The binder covers a stretch of β-strands on its target, a bacterial metallopeptidase family protein, together with the loops and helices beside them. Valine, leucine and proline side chains form a nonpolar patch on this surface, bordered by glutamates, small hydroxyl-bearing residues and exposed backbone. The binder is an 85-residue miniprotein that meets it with strands and loops of its own.

Target sequence: MLTEEQFEALIGEALDDLPPFFQEQMDNLVILLETWPSRHTLRRMGLPPGQTLLGLYSGIPLTERSHAYNLVPPDTITLYQGPIENAARDGDEGDHLARVRAEIRHTVVHEIAHHFGIDDDRLVELGAY

Starting binder sequence: MVVQLGDREYPLRKKKPNQIVYTKIRDKDGELLLVIFFTKKGVSFKLFNIDDDADEEEKEKLIRELISEEDLEKLYKIVKKTFFQ

Predicted starting complex, target first:
């Protein structure tokens, strides 16, 4: 597996390569990095054994918070390094870093699309495909 | 940057372009995850790997178990001085 620092560099490159619509969404999101999804997360998502997540969008419904220390947190996308590198490894051998970067980009686009209800035709219009 | 307060370390990460700084805190078992977001306007919290049924009182208790109010205030002062001027 790549180091956390190496993987974060690929995240930055993937985000810089996003089409404008998706780059604008990044203004309102924080990307979090975890190695693997927790058992709690996998169970909550209803995934059968042997399946995993590459990423997960977490948006908190608005609650009434008005304290200085209780501001509403930003939406997040958590990227899971282990699953992403595994998915990238299932292809051609000689271009692992490029494949990891592409998988990160794909994961971010799909999490955003799922959150906003964007179908495939609209994704093509936005330059995602 | 890593800030040490007592026996705990807080690795600080900056999110661009929004000037959000954040840190991640885990409990001893590594299951509960708290992310603290710092902005010029204040502080916010996000808990992961917690029961969906947890009410606000339970969430506040878990946050206090992971970081004291004193340490949170010290950490935010450092963040403001370092990243927000």
């Amino acid at each position: 597996m790549l180091t956390e620092e190496q993987f974060e560099a690929l995240i930055g490159e993937a985000l810089d390569d996003l089409p404008p619509f998706f780059q604008e969404q990044m203004d309102n999101l924080v990307i979090l990095l975890e190695t693997w999804p927790s058992r709690h997360t996998l169970r909550r998502m209803g995934l059968p054994p042997g399946q995993t997540l590459l990423g997960l969008y977490s948006g908190i419904p608005l609650t009434e918070r008005s304290h200085a220390y209780n501001l509403v947190p930003p939406d997040t996308i958590t990227l899971y390094q282990g699953p992403i590198e595994n998915a990238a490894r299932d292809g051609d051998e000689g271009d692992h870093l490029a494949r990891v970067r592409a998988e990160i980009r794909h994961t971010v686009v799909h999490e955003i699309a799922h959150h906003f209800g964007i179908d495939d035709d609209r994704l093509v219009e936005l330059g995602a495909y | 940057m890593v800030v040490q307060l007592g026996d705990r370390e807080y690795p600080l990460r900056k999110k661009k372009p929004n000037q959000i700084v954040y840190t991640k805190i885990r409990d001893k078992d590594g299951e509960l995850l708290l992310v603290i977001f710092f902005t010029k306007k204040g502080v916010s919290f996000k808990l992961f790997n917690i029961d969906d049924d947890a009410d606000e009182e339970e969430k506040e208790k878990l946050i206090r178990e992971l970081i004291s109010e004193e340490d949170l205030e010290k950490l935010y002062k450092i963040v403001k001085k370092t990243f927000f001027q």

All structures and effects on binding described here come from computational prediction, and none was measured. Each variant is made from, and compared with, the best design so far, called the parent.

## Variant 1: Asn49Gln

With Asn49Gln, in a binder loop, the design is expected to be a weaker binder than the parent. Asn49 hydrogen-bonds to target Ser38 and Thr41 and rests against His40, whereas glutamine only leans on Ser38. The binder also shifts, and its Lys15 and Asn18 lose their hydrogen bonds to the target backbone. The extra methylene probably carries the amide past its partners.

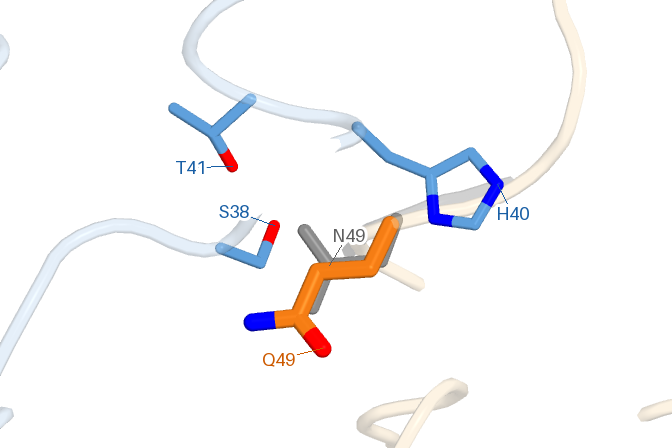
Asn49Gln near target Ser38, His40 and Thr41, with the old side chain in gray, the new one in orange and target residues in blue. Here and below, any dashes link polar atoms that lie close in one sampled model; a bond that most other predictions lack is treated as absent in the text.

## Variant 2: Lys24Tyr

Lys24Tyr, in the binder's third strand, is expected to give a weaker binder. The lysine forms a salt bridge with target Glu34 and a hydrogen bond to the backbone of Leu33. Tyrosine finds no lasting partner, and binder Val35 loses contact with target Leu32. A flexible, positively charged side chain appears to suit this acidic spot better than a neutral ring.

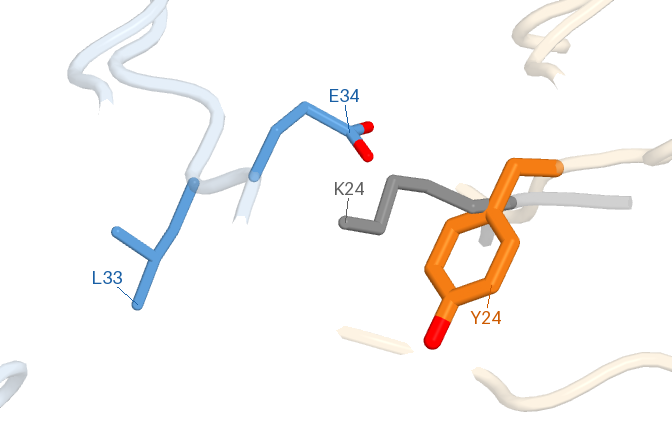
Lys24Tyr beside target Leu33 and Glu34.

## Variant 3: Glu69Lys

Glu69Lys, in the binder's second helix, is expected to leave binding about the same. Either residue only grazes target Tyr69, which may be why reversing the charge matters so little. Elsewhere, binder Leu32 gains contact with target Glu34, while binder Val35 and Phe37 lose target Leu32 and Thr76, respectively. The change is not kept.

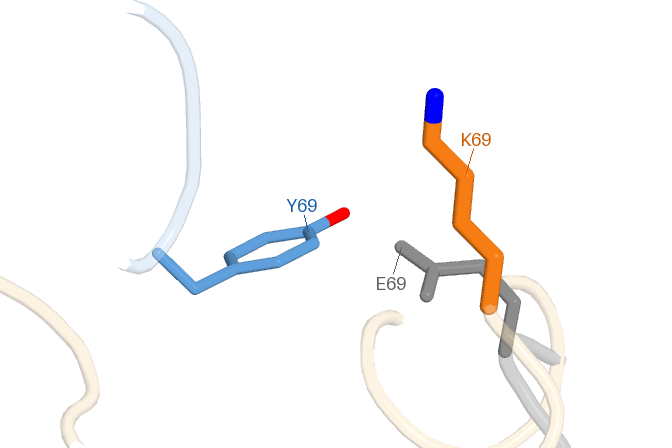
Glu69Lys near target Tyr69.

## Variant 4: Gly42Ile

A weaker binder is expected from Gly42Ile, in the fifth strand. The glycine brushes target Leu71, and isoleucine makes no consistent contact with the target. The contacts do not explain the result, although a β-branched residue might resist a backbone shape that glycine allows.

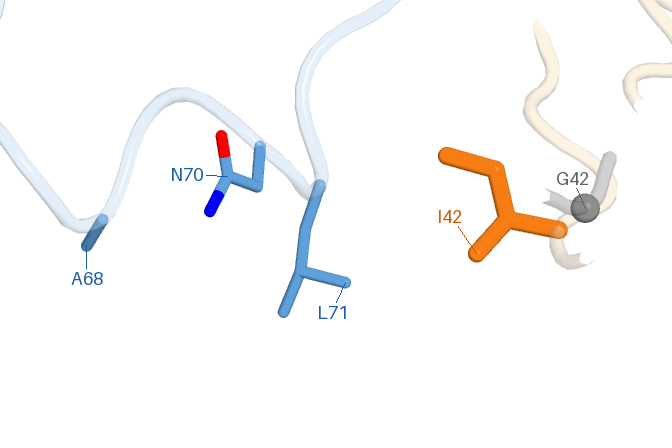
Gly42Ile near target Ala68, Asn70 and Leu71.

## Variant 5: Lys15Ala, Lys24Met, Phe37Arg, Asp52Thr

The variant carrying Lys15Ala, Lys24Met, Phe37Arg and Asp52Thr is expected to be a much weaker binder, and it cannot be placed reliably on the target. In the parent, Lys15 hydrogen-bonds to the backbone of target Met26 and Leu29, while binder Lys24 and Asp52 pair with target Glu34 and Arg44. Binder Phe37 lies on target Val30, Pro73, Pro74 and Thr76. Removing these charged groups and putting a charge on a largely nonpolar patch could both contribute.

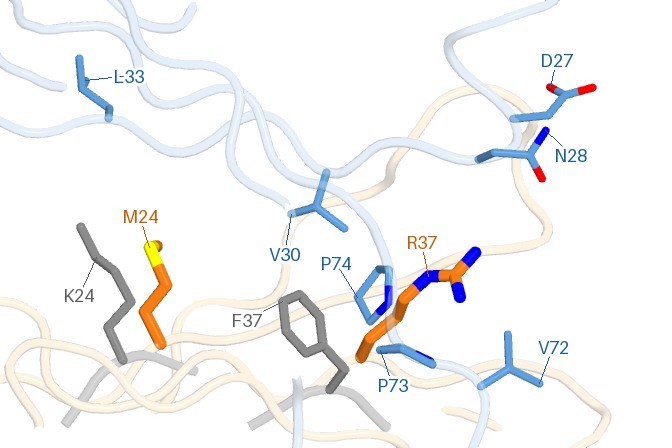
Phe37Arg and Lys24Met with target residues including Val30, Leu33, Pro73 and Pro74.

## Variant 6: Arg13His, Tyr22Met, Phe48Trp, Asp51Thr

Together, Arg13His, Tyr22Met, Phe48Trp and Asp51Thr are expected to make a weaker binder. His13, in the second strand, loses the arginine's salt bridges to target Glu4 and Glu8, plausibly because it is shorter and mostly neutral. Binder Met22 keeps target Leu32 but gives up Val30. Binder Trp48 stays on that same leucine, and Thr51 has no regular partner. The binder also moves and its Lys15 changes partners, so the cause is hard to assign.

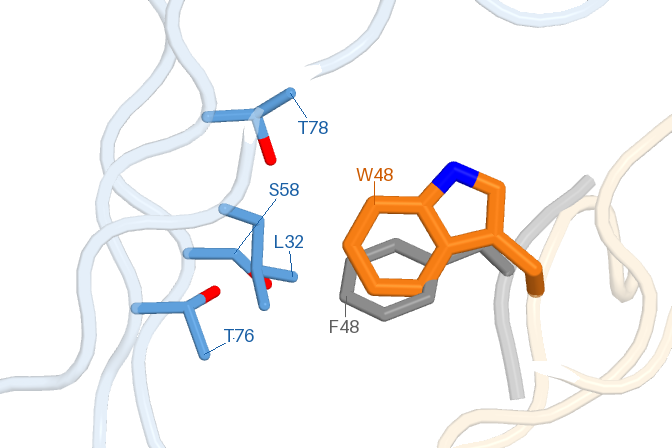
Phe48Trp among target Leu32, Ser58, Thr76 and Thr78.

## Variant 7: Thr23Val, Lys24Gln, Lys46Gln, Ile50Val

Combining Thr23Val, Lys24Gln, Lys46Gln and Ile50Val is expected to yield a far weaker binder, with no dependable model of the complex. In the parent, Lys46 reaches from the fifth strand to hydrogen-bond with target Ser58, Thr76 and the backbone of Ser58 and Pro74. Glutamine is shorter and uncharged, so it may sustain neither this network nor the pairing of binder Lys24 with target Glu34. The two valines could also play a part.

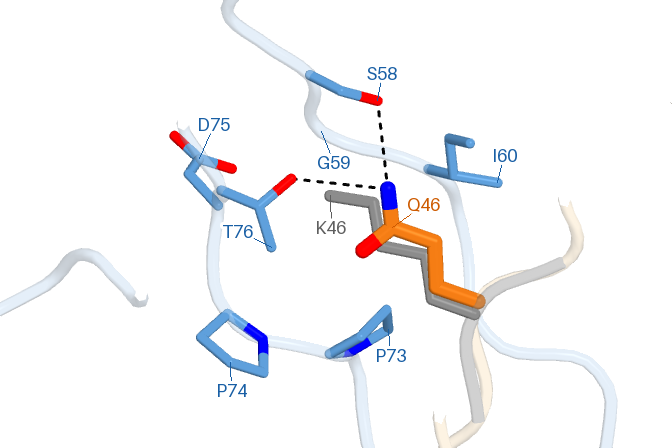
Lys46Gln with target residues including Ser58, Pro74 and Thr76.

## Variant 8: Ile20Tyr, Gly42Ile, Val43Tyr, Glu56Tyr

With Ile20Tyr, Gly42Ile, Val43Tyr and Glu56Tyr, a weaker binder is expected. Several contacts are new: binder Tyr20 extends from target Val30 to Pro74, binder Ile42 meets target Leu71, and binder Tyr56 reaches target Ser66 and Tyr69. However, the backbone hydrogen bond between binder position 43 and target Leu71 disappears, as do those from binder Lys15 and Asn18 to the target backbone. The added packing does not seem to make up for these losses.

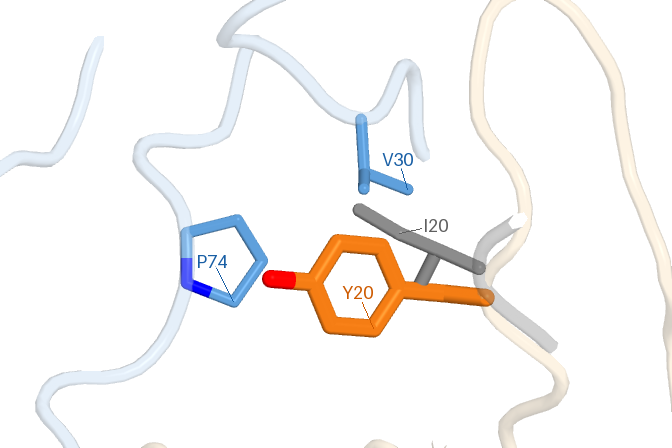
Ile20Tyr beside target Val30 and Pro74.

## Variant 9: Phe37Gln, Ser44Ile, Phe48Trp, Glu56Gln

Phe37Gln, Ser44Ile, Phe48Trp and Glu56Gln are expected to produce a much weaker binder, whose position on the target is uncertain. A polar amide replaces the ring that covers target Val30, Pro73 and Pro74, and a branched side chain replaces the small serine next to target Leu71 and Pro73. Either could disturb the fit. Binder Trp48 is a less likely sole cause, since Variant 6 still docks with it.

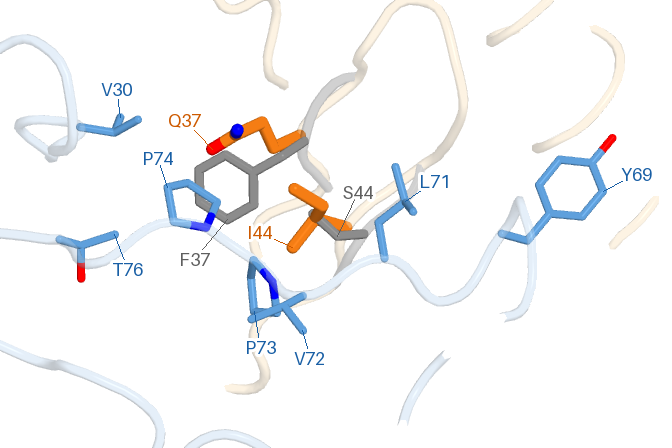
Ser44Ile and Phe37Gln laid onto the parent's pose, near target Val30, Leu71, Pro73 and Pro74.

## Variant 10: Arg13Lys, Lys15Tyr, Lys24Tyr, Asp52Tyr

The design with Arg13Lys, Lys15Tyr, Lys24Tyr and Asp52Tyr is expected to be a weaker binder. Lys13 preserves the salt bridges to target Glu4 and Glu8. Binder Tyr15 lies along target Leu29 to Ile31 but drops the bond to Met26, and binder Tyr52 trades a salt bridge with target Arg44 for a hydrogen bond and packing. Binder Tyr24 again lacks a partner, and Lys46 loses its bonds to target Pro74 and Thr76. Lys24Tyr, unfavorable alone, probably accounts for some of the decline.

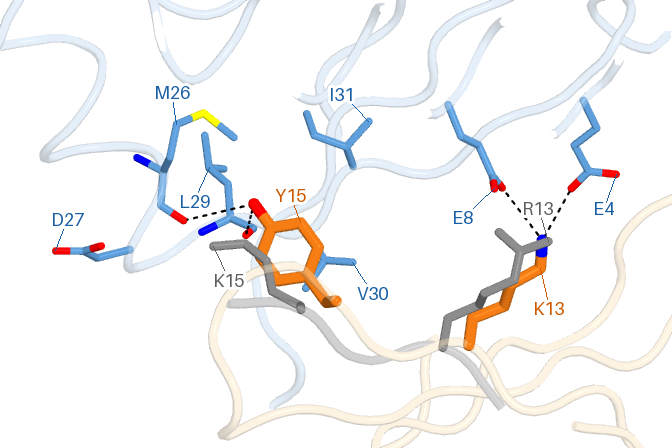
Lys15Tyr and Arg13Lys with target residues including Glu4, Glu8, Leu29 and Ile31.

## Variant 11: Phe37Asn

On its own, Phe37Asn is expected to make a far weaker binder, and no reliable binding position emerges. Asparagine is probably too small and polar to cover target Val30, Pro73, Pro74 and Thr76 as the phenyl ring does from the fourth strand. Losing this ring could therefore be enough to explain Variants 5 and 9.

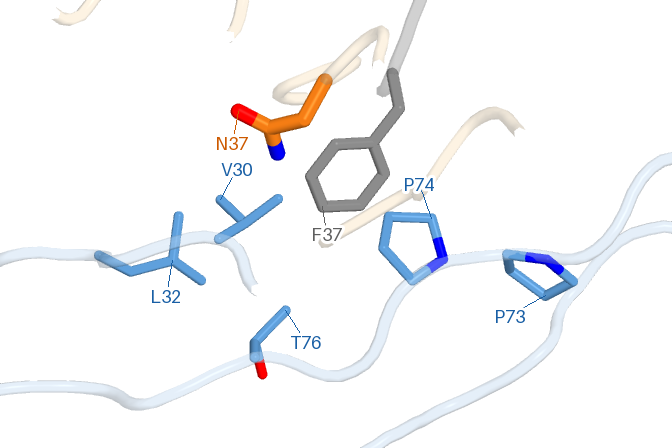
Phe37Asn with target Val30, Leu32, Pro73, Pro74 and Thr76.

## Variant 12: Lys15Arg

Lys15Arg, in a binder loop, is expected to give a stronger binder. Where lysine bonds to the backbone of target Met26 and Leu29, arginine forms a salt bridge with target Glu8, lies against Ile31 and hydrogen-bonds to its backbone. Binder Asn18 takes over the bond to target Leu29, and binder Arg13 and Ile20 add packing against target Glu8 and Pro74, respectively. The longer side chain and broad guanidinium group seem able to serve a carboxylate and a backbone carbonyl at once. This variant replaces the starting design as the parent.

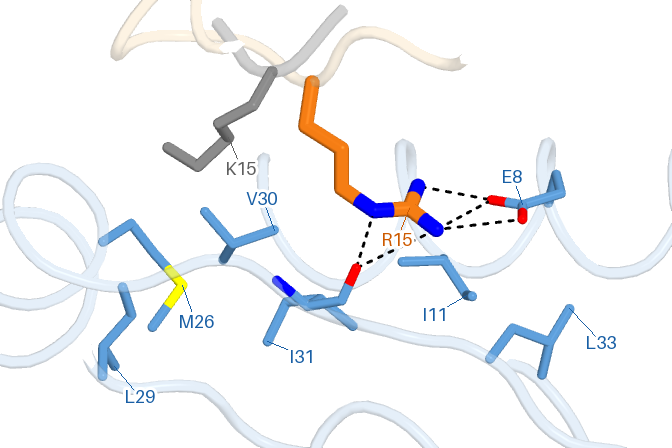
Lys15Arg with target residues including Glu8, Met26, Leu29 and Ile31.

## Variant 13: Pro17Gly

A stronger binder is expected from Pro17Gly, in the same loop. Proline only skims target Met26 and Asp27, and glycine skims Asp27 alone, so direct contacts do not account for the gain. A more flexible backbone may help the neighboring binder residues Arg15 and Asn18 settle. The change is carried forward.

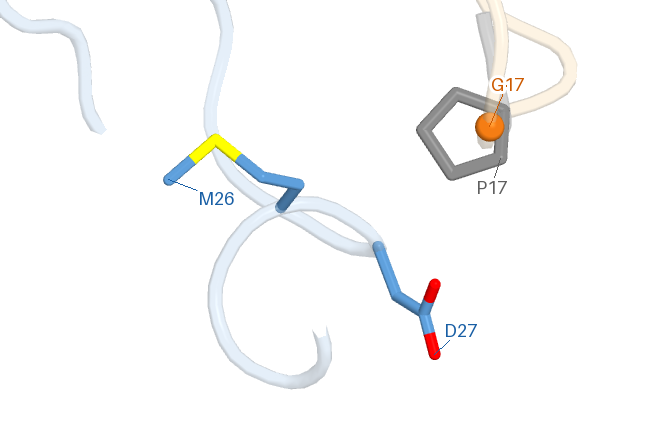
Pro17Gly near target Met26 and Asp27.

## Variant 14: Tyr22His, Ile36Val, Lys41Glu, Asp51Pro

Together, Tyr22His, Ile36Val, Lys41Glu and Asp51Pro are expected to make a stronger binder. His22, in the third strand, keeps a flat ring on target Val30 and Leu32. Binder Glu41 settles against target Leu71, which the lysine only grazes, and binder Leu32 gains contact with target Glu34. Binder Val36 and Pro51 make no lasting contact, though proline may stiffen its loop. No single change can be credited, and all four pass into the new parent.

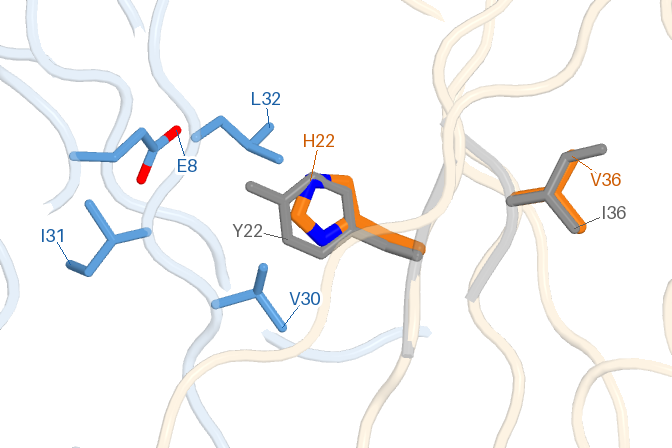
Tyr22His and Ile36Val with target Glu8, Val30, Ile31 and Leu32.

## Variant 15: Leu32Tyr, Ser44Arg, Lys46Ala, Leu72Ile

With Leu32Tyr, Ser44Arg, Lys46Ala and Leu72Ile, the design is expected to be a much weaker binder and has no well-defined place on the target. Alanine cannot supply the hydrogen bonds that binder Lys46 makes to target Ser58 and Thr76. Arginine may also be too large for the serine's place beside target Leu71 and Pro73. These effects cannot be separated from those of the two leucine changes.

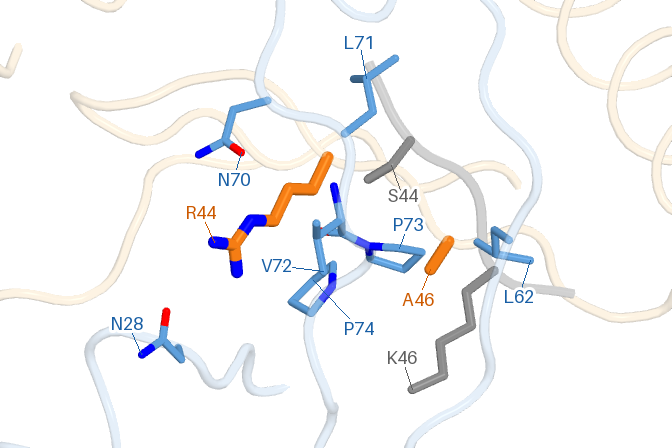
Ser44Arg and Lys46Ala with target residues including Leu71, Pro73 and Pro74.

## Variant 16: Arg15His, Phe37Tyr, Ser44Asp, Phe45Tyr

A far weaker binder is expected from Arg15His, Phe37Tyr, Ser44Asp and Phe45Tyr, and the modelled complex is too uncertain to read. Histidine is unlikely to span target Glu8, Ile11 and Ile31 as the parent's arginine does. Binder Tyr37 and Asp44 would bring a hydroxyl and a negative charge to the nonpolar surface around target Pro73, where shedding their bound water could be costly.

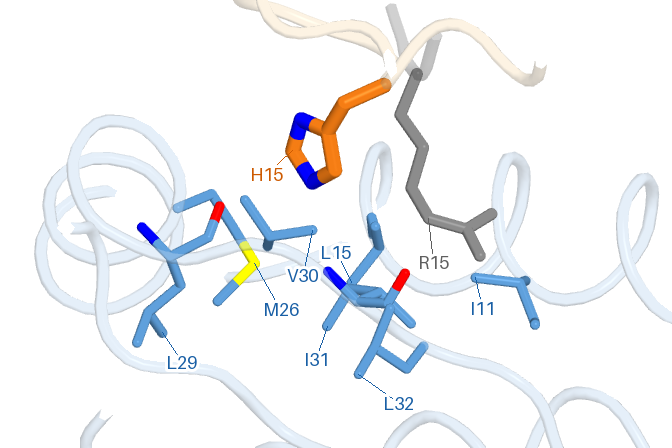
Arg15His with target residues including Ile11, Met26, Leu29 and Ile31.

## Variant 17: Arg26Gln, Glu56Leu, Glu69Leu, Leu72Phe

Arg26Gln, Glu56Leu, Glu69Leu and Leu72Phe are expected to produce a much weaker binder. Gln26 loses the salt bridge to target Glu34, and binder Lys24 leaves that glutamate for target Glu4. Binder Arg15 and Lys46 also shed some contacts. On the binder's helices, Phe72 meets target Tyr69, while the new leucines make little or no contact. Leaving target Glu34 without its positive partners is a plausible cause, although Arg26Gln is not tested alone.

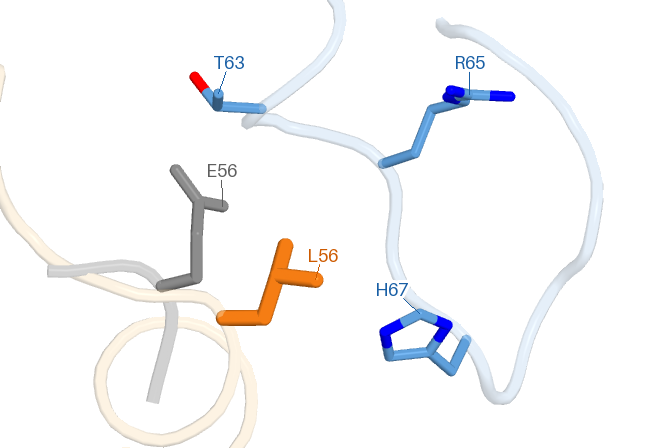
Glu56Leu near target Thr63, Arg65 and His67.

## Variant 18: Asn18Tyr, Val35Met, Phe37Tyr, Glu69Ile

The combination of Asn18Tyr, Val35Met, Phe37Tyr and Glu69Ile is expected to be a far weaker binder, with no trustworthy docking. In the parent, Asn18 hydrogen-bonds to the backbone of target Met26 and Leu29, a role that a bulky tyrosine is unlikely to fill. Larger side chains at binder positions 35 and 37 may also crowd the patch around target Val30 and Leu32.

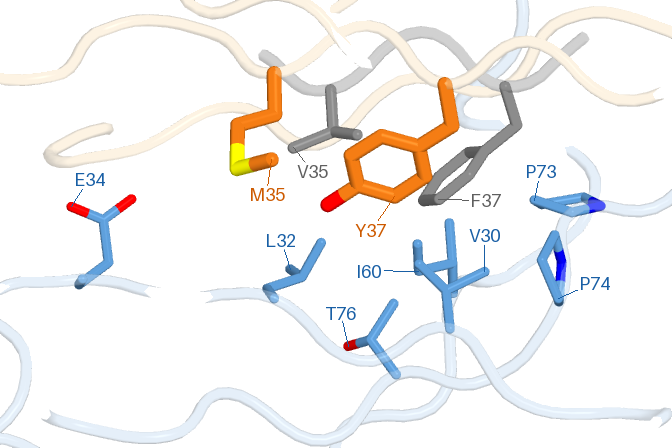
Phe37Tyr and Val35Met with target residues including Val30, Leu32, Pro73 and Pro74.

## Variant 19: Ile50Val

Ile50Val, in a binder loop, is expected to give a weaker binder. The backbone of Ile50 hydrogen-bonds to target His40, whereas valine only brushes that residue, and binder Asn49 comes to rest against it. Because the lost bond involves the binder's backbone, the side chain probably acts indirectly by positioning the loop. The parent is retained.

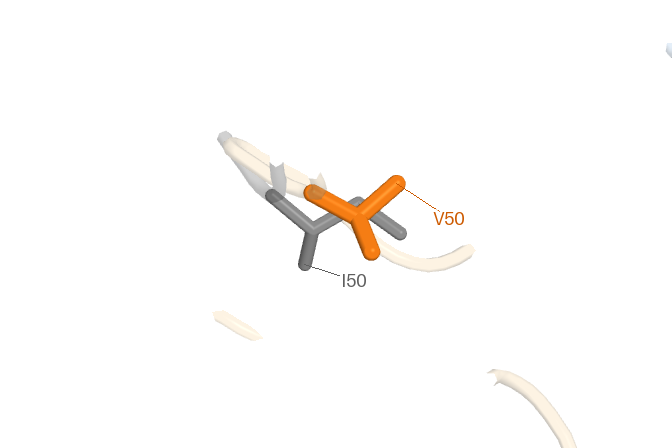
Close-up of Ile50Val in the binder.

## The final design and what the target favors

The best design overall is Variant 14, which carries Lys15Arg, Pro17Gly, Tyr22His, Ile36Val, Lys41Glu and Asp51Pro. It is expected to be a much stronger binder than the starting design, and its interface is predicted with confidence.

Final binder sequence: MVVQLGDREYPLRKRKGNQIVHTKIRDKDGELLLVVFFTKEGVSFKLFNIPDDADEEEKEKLIRELISEEDLEKLYKIVKKTFFQ

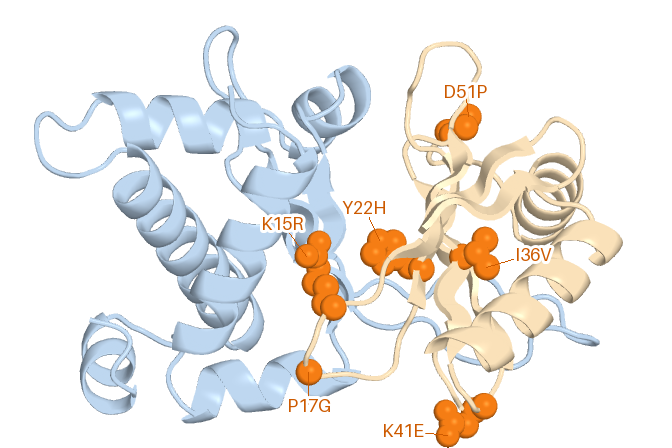
The final complex, with the target in pale blue, the binder in pale orange and side chains that differ from the start as orange spheres.

The predictions favor a nonpolar center built on binder Phe37, which covers target Val30, Pro73, Pro74 and Thr76. Binder Ile20, His22, Val35 and Phe48 extend the packing across target Val30 and Leu32. Every variant that replaces Phe37, even with tyrosine, is predicted to bind far more weakly, although only asparagine is tested alone.

Around this center, the predictions favor long, positively charged side chains: binder Arg13 and Arg15 toward target Glu8, binder Lys24 and Arg26 toward target Glu34, and binder Lys46 toward target Ser58 and Thr76. Single changes support this at positions 15 and 24, while the rest is inferred from contacts and combined changes. In the binder's loops, glycine is preferred to proline at 17, asparagine to glutamine at 49, and isoleucine to valine at 50.

The changes to avoid, by these predictions, are polar groups at binder position 37, loss of the flanking positive charges, isoleucine at 42 and, less certainly, bulk or charge at 44. New contacts from the binder's helices do not appear to compensate for lost salt bridges and backbone hydrogen bonds.